# Shaping a minibinder against a UrcA family protein

The target was a UrcA family protein from Alphaproteobacteria, possibly a single domain of it. Its binding site was an arginine-rich surface comprising a β-sheet face, an exposed edge strand and a neighboring helix. All structures and outcomes here were computed rather than measured.

Target sequence: MLVAAAVATSAVETWTAGDDGLTQRFAEDLRLATAAMTGPPLRATIAQIEPTSGGKWITTVTFRRAGRDIYVARCTRKERDLPQCAQRAAAAAERLLRKVR

Starting binder, 85 residues: PPLPSLEELRRFFLALMADPRLRRRLSPRQRRAVEDFQREFERRARRRGSAGGVTYIPDPDPDFEVFHFGDEAPEALLRRLRAAQ

Predicted starting complex, target first:
């Protein structure tokens, strides 16, 4: 039974492993940035955002396509610039969706 | 305690690479070991462009990195686990 509807507007299914406010906001940003993307299903799993010793934070998004390819996108920024990491991860998702079309 | 088979280890690490929720089920010691192996393959790929089935995808922004883990990356990880006695 196919659960993914043919009329679904986003190919990117976003999952998060963290329930803290920073990771949840990043997940929302990524979800919004990918909402209009179409193509074969792409799962984006967001790890809990981690601090660094330098006052920056590391975001990690693991993309899985149908089949076995795994892409890991890492982005390091100060907290106020984490929305830039979400935009970069969304651009990576878009490139992955273009490659499978 | 019984050791998992190589096939069980391979499936386990593929699942962990794809699903951080499974990583949260591990003990802290187990989680660190898996993360250390993943980071080691990434470091090698960063230096060489590609290593052990992991390919580094450079970006003009050095603070943004993408790694592709092909079919062989889990095998290379499993070989290292077996070699580490």
């Amino acid at each position: 039974m196919l659960v993914a509807a043919a009329v679904a507007t986003s190919a990117v299914e976003t999952w998060t492993a963290g329930d803290d406010g920073l990771t949840q906001r990043f997940a929302e940003d990524l979800r919004l940035a990918t909402a209009a993307m179409t193509g074969p299903p792409l799962r984006a799993t967001i790890a809990q955002i981690e601090p660094t010793s330098g006052g920056k934070w590391i975001t990690t998004v693991t993309f899985r396509r149908a089949g076995r390819d795994i892409y890991v996108a890492r982005c390091t920024r100060k907290e106020r610039d984490l929305p830039q990491c979400a935009q970069r991860a969304a651009a990576a998702a878009e490139r992955l969706l273009r490659k499978v079309r | 305690p019984p050791l998992p088979s190589l096939e069980e280890l391979r499936r386990f690490f593929l699942a962990l690479m794809a699903d951080p929720r499974l990583r949260r089920r591990l003990s802290p010691r187990q989680r660190r070991a898996v993360e250390d192996f993943q980071r080691e393959f990434e470091r090698r790929a960063r230096r060489r462009g590609s290593a052990g089935g992991v390919t580094y995808i450079p970006d003009p922004d050095p603070d943004f990195e993408v790694f592709h883990f092909g079919d062989e990356a889990p095998e290379a990880l499993l070989r290292r686990l077996r070699a580490a006695q």

The binder's second strand paired with the target's edge strand, using backbone hydrogen bonds from Glu65, Phe67 and Phe69 to target Arg74, Val72 and Ile70. An acidic binder loop faced target Lys56, Arg77 and Arg88. Each step below began from the current lead, the best design up to that point.

## Step 1: R24K/E42Q

R24K/E42Q was predicted to be strongly unfavorable for binding, and the starting design stayed. Binder Arg24 had hydrogen-bonded to the backbone of target Ala17, while binder Glu42 had formed a salt bridge with target Arg74. The variant could not be placed reliably. Lysine's shorter reach or glutamine's lack of charge might have been responsible.

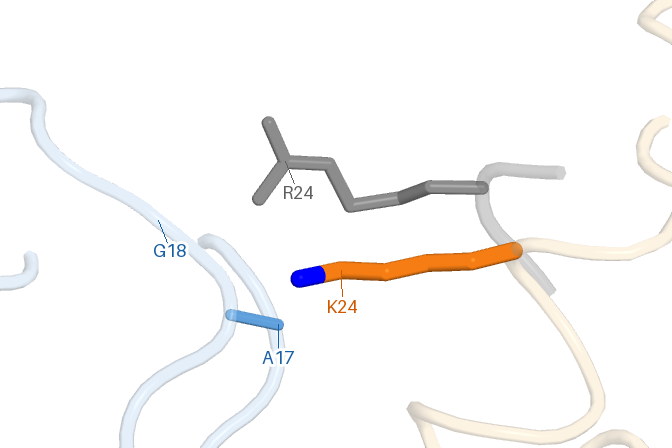
R24K is overlaid on the earlier pose near target Ala17 and Gly18, with the old side chain gray, the new one orange and target residues blue. Dashes in these pictures mark polar contacts in a single prediction; some don't hold up in repeat predictions, and the text doesn't count them.

## Step 2: E42W/D63E

Relative to the current lead, E42W/D63E seemed to disfavor complex formation in the model, and it was dropped. In the binder's third helix, Trp42 rested against target Val72 and Arg74, replacing the salt bridge to Arg74. In the loop, binder Glu63 preserved aspartate's contacts. This suggested that aromatic packing was a poor substitute for the charge pair, although neither replacement was tested alone.

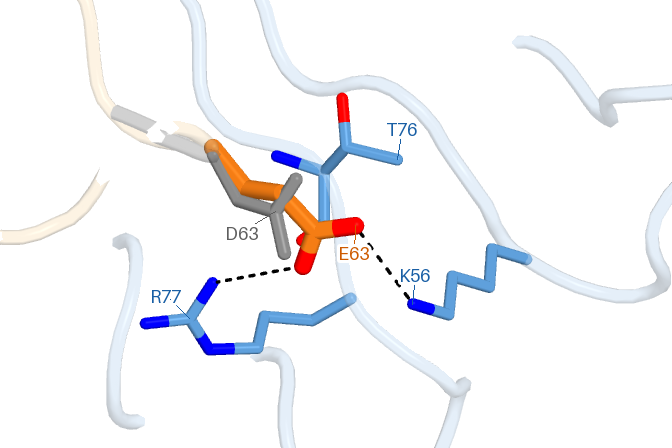
D63E is shown with target Lys56, Thr76 and Arg77.

## Step 3: R21L/E65N

For R21L/E65N, the predicted verdict was a severely impaired binder, so the lead stood. Binder Arg21, in the second helix, had only grazed target Trp15, and binder Glu65 had paired with target Arg74 through its backbone. No dependable complex emerged. Those contacts did not explain so large a loss, though asparagine's lower preference for strands may have contributed.

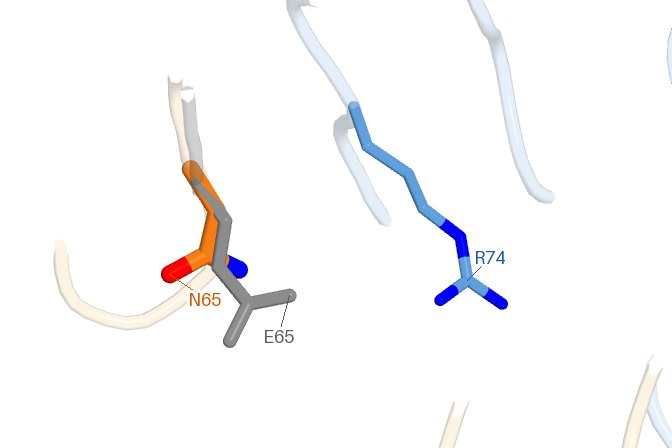
E65N is shown beside target Arg74.

## Step 4: R11E/F69Y

Computationally, the binder carrying R11E/F69Y bound more favorably than the current lead, and it took over. In the binder's first helix, Arg11 had lacked a steady partner, whereas Glu11 formed a salt bridge with target Arg64. Binder Tyr69 retained the backbone bond to target Ile70 and the packing against Ile70 and Val72.

Elsewhere, binder His68 gained a hydrogen bond to target Asp69, and binder Pro20 lost contact with target Thr45. Reversing a charge to complement a basic surface was a plausible source of the gain, but tyrosine could have shared in it.

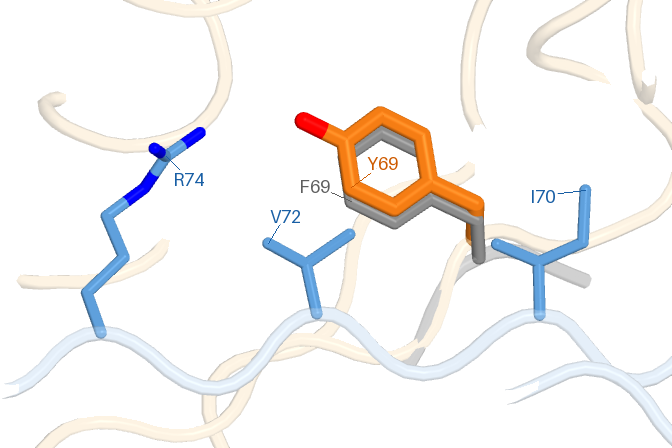
F69Y is shown with target Ile70, Val72 and Arg74.

## Step 5: F67M/H68F

F67M/H68F was computed to be highly unfavorable for binding and was discarded. On the binder's pairing strand, Phe67 had bonded to the backbone of target Val72, and His68 had engaged target Asp69 and Tyr71. The variant's position on the target was uncertain. Phenylalanine could not supply histidine's side-chain hydrogen bond, but losing the ring at position 67 might also have mattered.

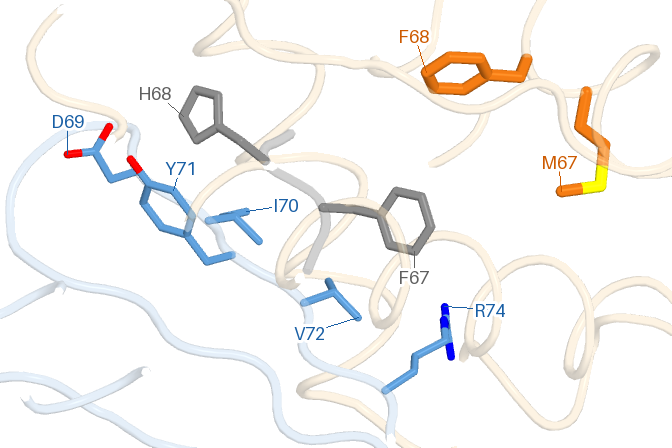
F67M/H68F is overlaid on the earlier pose beside target Asp69, Tyr71 and Val72.

## Step 6: H68L/Y69F

Against the current lead, H68L/Y69F was predicted to disfavor complex formation sharply, and it was rejected. No trustworthy arrangement remained from which to read new contacts. Phenylalanine at binder position 69 had supported strand pairing in the starting design, so suspicion fell on Leu68, which offered neither a polar group for target Asp69 nor a ring for target Tyr71.

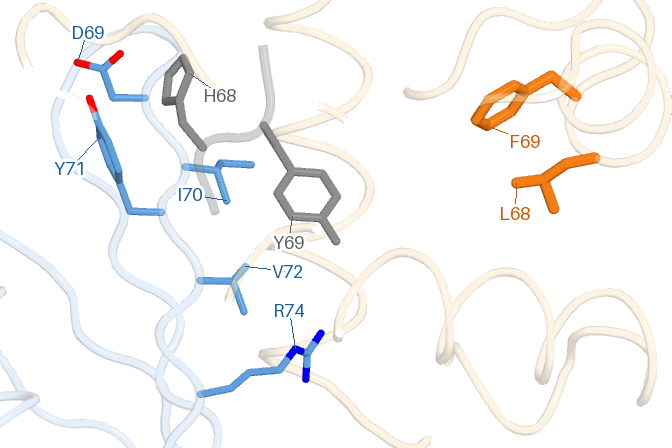
H68L/Y69F is overlaid on the earlier pose beside target Asp69, Ile70, Tyr71 and Val72.

## Step 7: M17Y/Y69T

The computed verdict on M17Y/Y69T was a greatly impaired binder, and neither replacement was kept. Binder Met17, in the first helix, had made a backbone hydrogen bond to target Thr62, while binder Tyr69 had covered target Ile70 and Val72. The variant found no convincing placement. Threonine may have been too small for that nonpolar patch, or tyrosine too bulky at position 17.

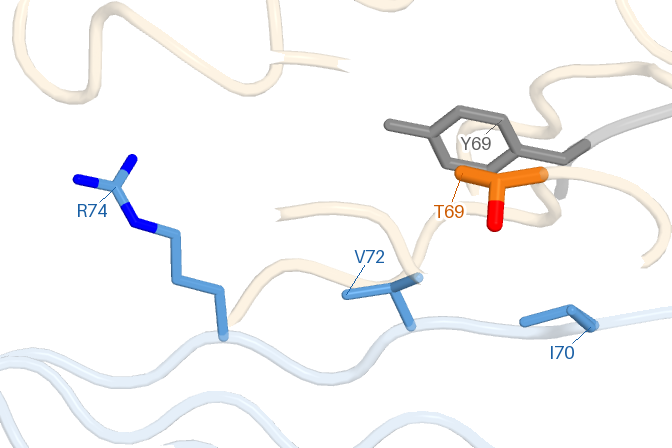
Y69T is shown with target Ile70, Val72 and Arg74.

## Step 8: L14V/P74M

In the computation, the binder carrying L14V/P74M bound far more favorably than the current lead and replaced it. Binder Leu14 had lain against target Arg64 and Ile70, whereas Val14 sat against Thr45, Thr62 and Arg64. In the binder's fourth helix, Met74 brushed target Ile70, where proline had made no lasting contact.

Along the binder's first helix, Glu7 and Glu11 gained salt bridges to target Arg64 and Arg43, respectively, and Arg10 met target Ile70. Binder Pro20 and Asp61 lost their contacts with target Ala47 and Arg88. The smaller valine may have let the helix settle better on the sheet, though an indirect benefit from removing proline remained possible.

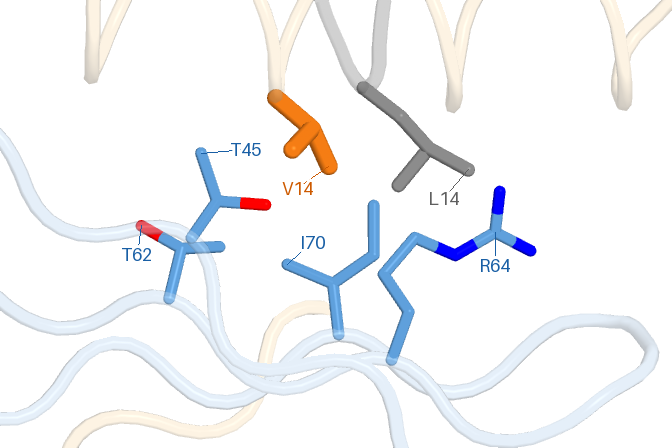
L14V is shown with target Thr45, Thr62, Arg64 and Ile70, the old binder overlaid on the new pose.

## Step 9: E7S/R21Y

E7S/R21Y was predicted to be neutral for binding and was not adopted. Binder Ser7 gave up the salt bridge to target Arg64, and binder Val14 also lost its packing there. Neither arginine nor tyrosine at binder position 21 held a steady contact. The bridge appeared dispensable, perhaps because binder Glu11 also paired with that target arginine.

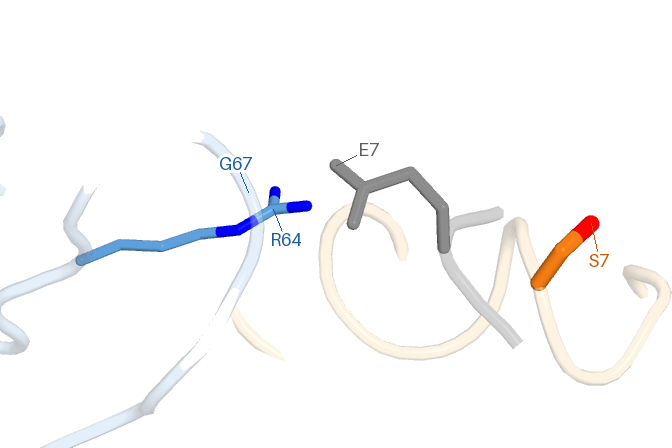
E7S is shown near target Arg64 and Gly67.

## Step 10: E11Y/V14L

Relative to the current lead, E11Y/V14L seemed to disfavor the modelled complex, so it was set aside. Binder Tyr11 only skimmed target Arg43 and Arg64, where glutamate had formed salt bridges. Binder Leu14 reached target Thr62 and Arg64 but missed Thr45, while binder Ala18 gained packing against target Ala47. Lost charge pairing, extra bulk at position 14, or both could have caused the decline.

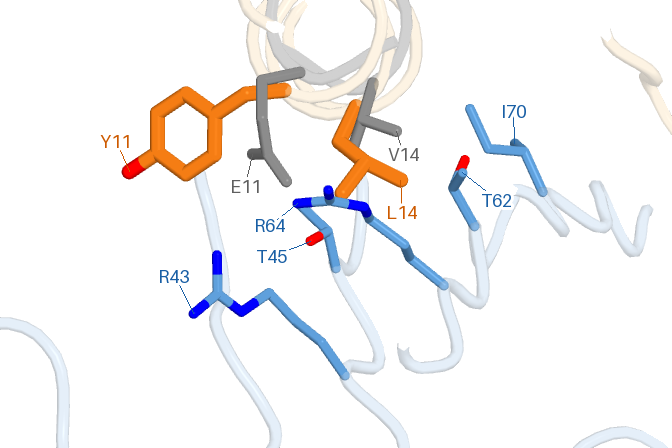
E11Y/V14L is shown with target Arg43, Thr45, Thr62 and Arg64.

## Step 11: V66I/H68Y

For V66I/H68Y, the predicted verdict was an equivalent binder, leaving the lead unchanged. Binder Ile66 packed against target Tyr71 and Ala73 as valine had. Binder Tyr68 reproduced histidine's hydrogen bond to target Asp69 and its packing against Asp69 and Tyr71. Beside the phenylalanine and leucine variants, this suggested that position 68 suited a ring bearing a polar group.

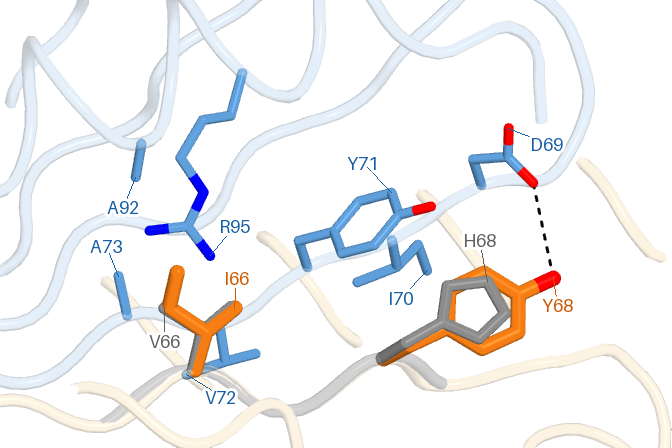
V66I/H68Y is shown with target Asp69, Tyr71 and Ala73.

## Step 12: M17S/F67V

Computationally, the M17S/F67V binder bound less favorably than the current lead and was dropped. Binder Ser17 kept a faint contact with target Ala47 but not Thr62, and binder Val67 preserved the backbone bond to target Val72. Binder Tyr69, however, lost its packing against target Ile70, and binder Arg46 approached the like-charged target Arg74. The smaller side chains may have shifted the interface, outweighing new contacts from the binder's acidic loop to target Arg88 and Thr76.

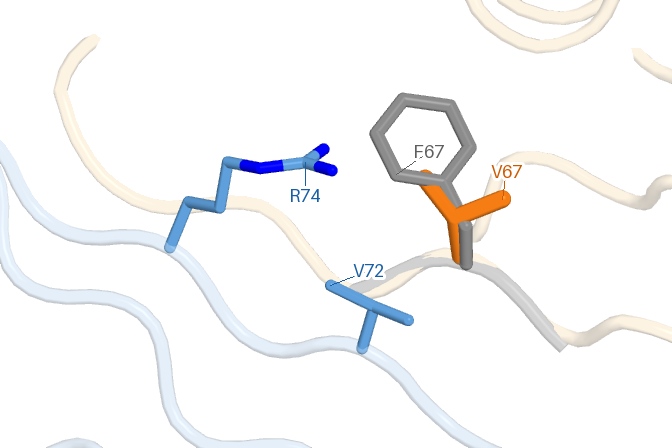
F67V is shown beside target Val72 and Arg74.

## Step 13: R10A/Q38E

R10A/Q38E was modelled as neutral for binding and was not carried forward. Binder Ala10 still packed against target Arg64, Arg68 and Ile70. It lost a hydrogen bond to the target Arg68 backbone but also removed a positive charge from beside those arginines, effects that may have cancelled. Binder Glu38, like glutamine, scarcely reached target Arg74. Elsewhere, binder Met74 gained packing against target Ile70, and binder Glu7 lost its salt bridge.

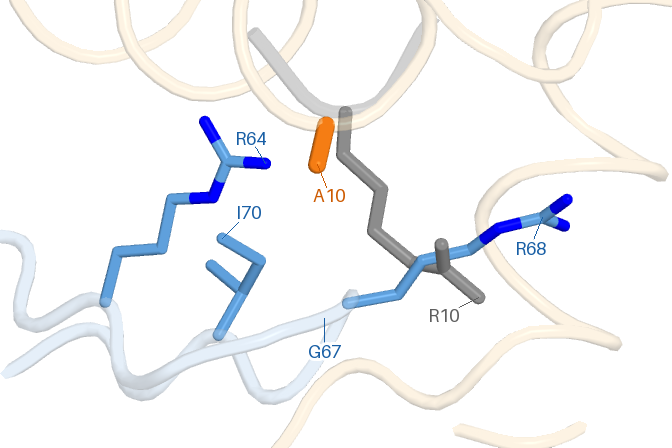
R10A is shown with target Arg64, Arg68 and Ile70.

## Step 14: R10Y/A18F

Compared with the current lead, R10Y/A18F was predicted to disfavor complex formation, and it was discarded. Binder Tyr10 kept contacts with target Arg68 and Ile70 but left Arg64. Binder Ala18 had lightly touched the target around Ala47, whereas Phe18 leaned on Thr62 and Val72. Binder Val14 lost packing against target Thr45 and Arg64, as did binder Phe13 against target Ile70, suggesting that the added rings displaced the first helix.

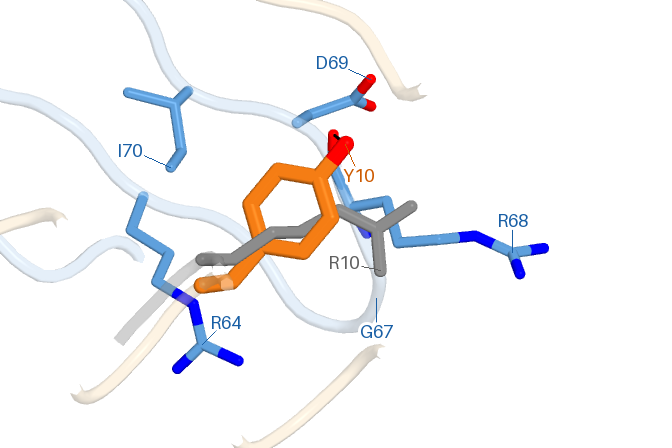
R10Y is shown with target Arg64, Arg68 and Ile70.

## Step 15: L16V/Q38V

The computed verdict on L16V/Q38V was an improved binder, which became the current lead. Binder position 16, in the first helix, had no steady target contact before or after. Position 38, in the third helix, remained at the fringe of target Arg74. Binder Ala18 gained packing against target Ala47, but the contacts offered no clear explanation for the improvement.

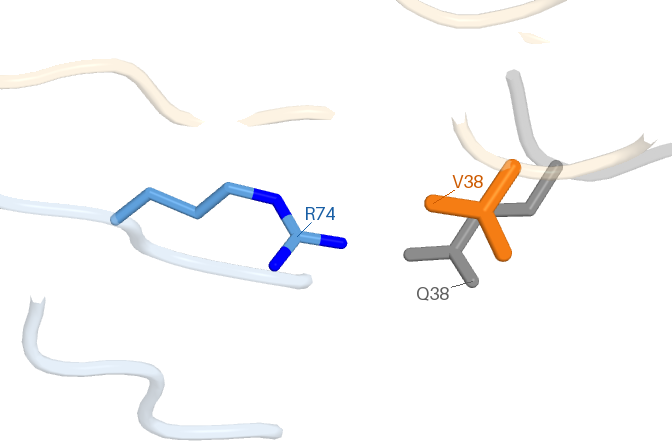
Q38V is shown near target Arg74.

## Step 16: E7A/R21Q

In the model, the binder carrying E7A/R21Q bound comparably to the current lead, which was retained. Binder Ala7 lost the salt bridge to target Arg64, and binder Gln21 lost arginine's marginal contact with target Asp19. As with serine earlier, removing the charge at position 7 appeared to cost little.

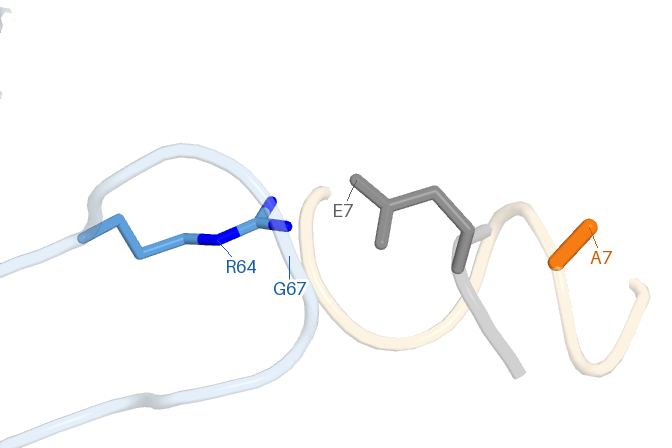
E7A is shown near target Arg64 and Gly67.

## The final design and what the target wants

The best design came from step 15 and carried R11E/L14V/L16V/Q38V/F69Y/P74M. It was predicted to bind far better than the starting design, with a confidently modelled interface.

Final sequence: PPLPSLEELREFFVAVMADPRLRRRLSPRQRRAVEDFVREFERRARRRGSAGGVTYIPDPDPDFEVFHYGDEAMEALLRRLRAAQ

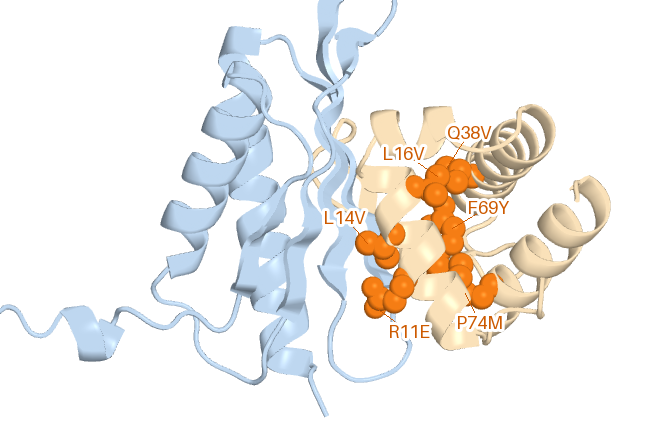
The final complex is shown with the target pale blue, the binder pale orange and side chains that differ from the start as orange spheres.

The predictions favored a binder strand paired with the target's edge from Ile70 to Arg74. Binder Phe64, never varied, packed between that strand and the target helix. Binder position 66 accepted valine or isoleucine, and position 68 accepted histidine or tyrosine opposite target Asp69 and Tyr71. The better designs kept aromatic rings at binder positions 67 and 69.

They also favored acidic side chains opposite the target's arginines: binder Glu11 against Arg43 and Arg64, binder Glu42 against Arg74, and the loop aspartates against Arg77 and Arg88. Compact residues at binder positions 14 and 18 appeared to help seat the first helix, while the charges at positions 7 and 10 seemed optional.

The changes to avoid, on these predictions, were removing the acid at binder position 11 or 42, adding bulk at 14 or 18, losing the ring at 67 or 69, and making 68 purely nonpolar. R21L/E65N also fared very poorly. Because replacements always came in pairs, each single-position preference remained an inference.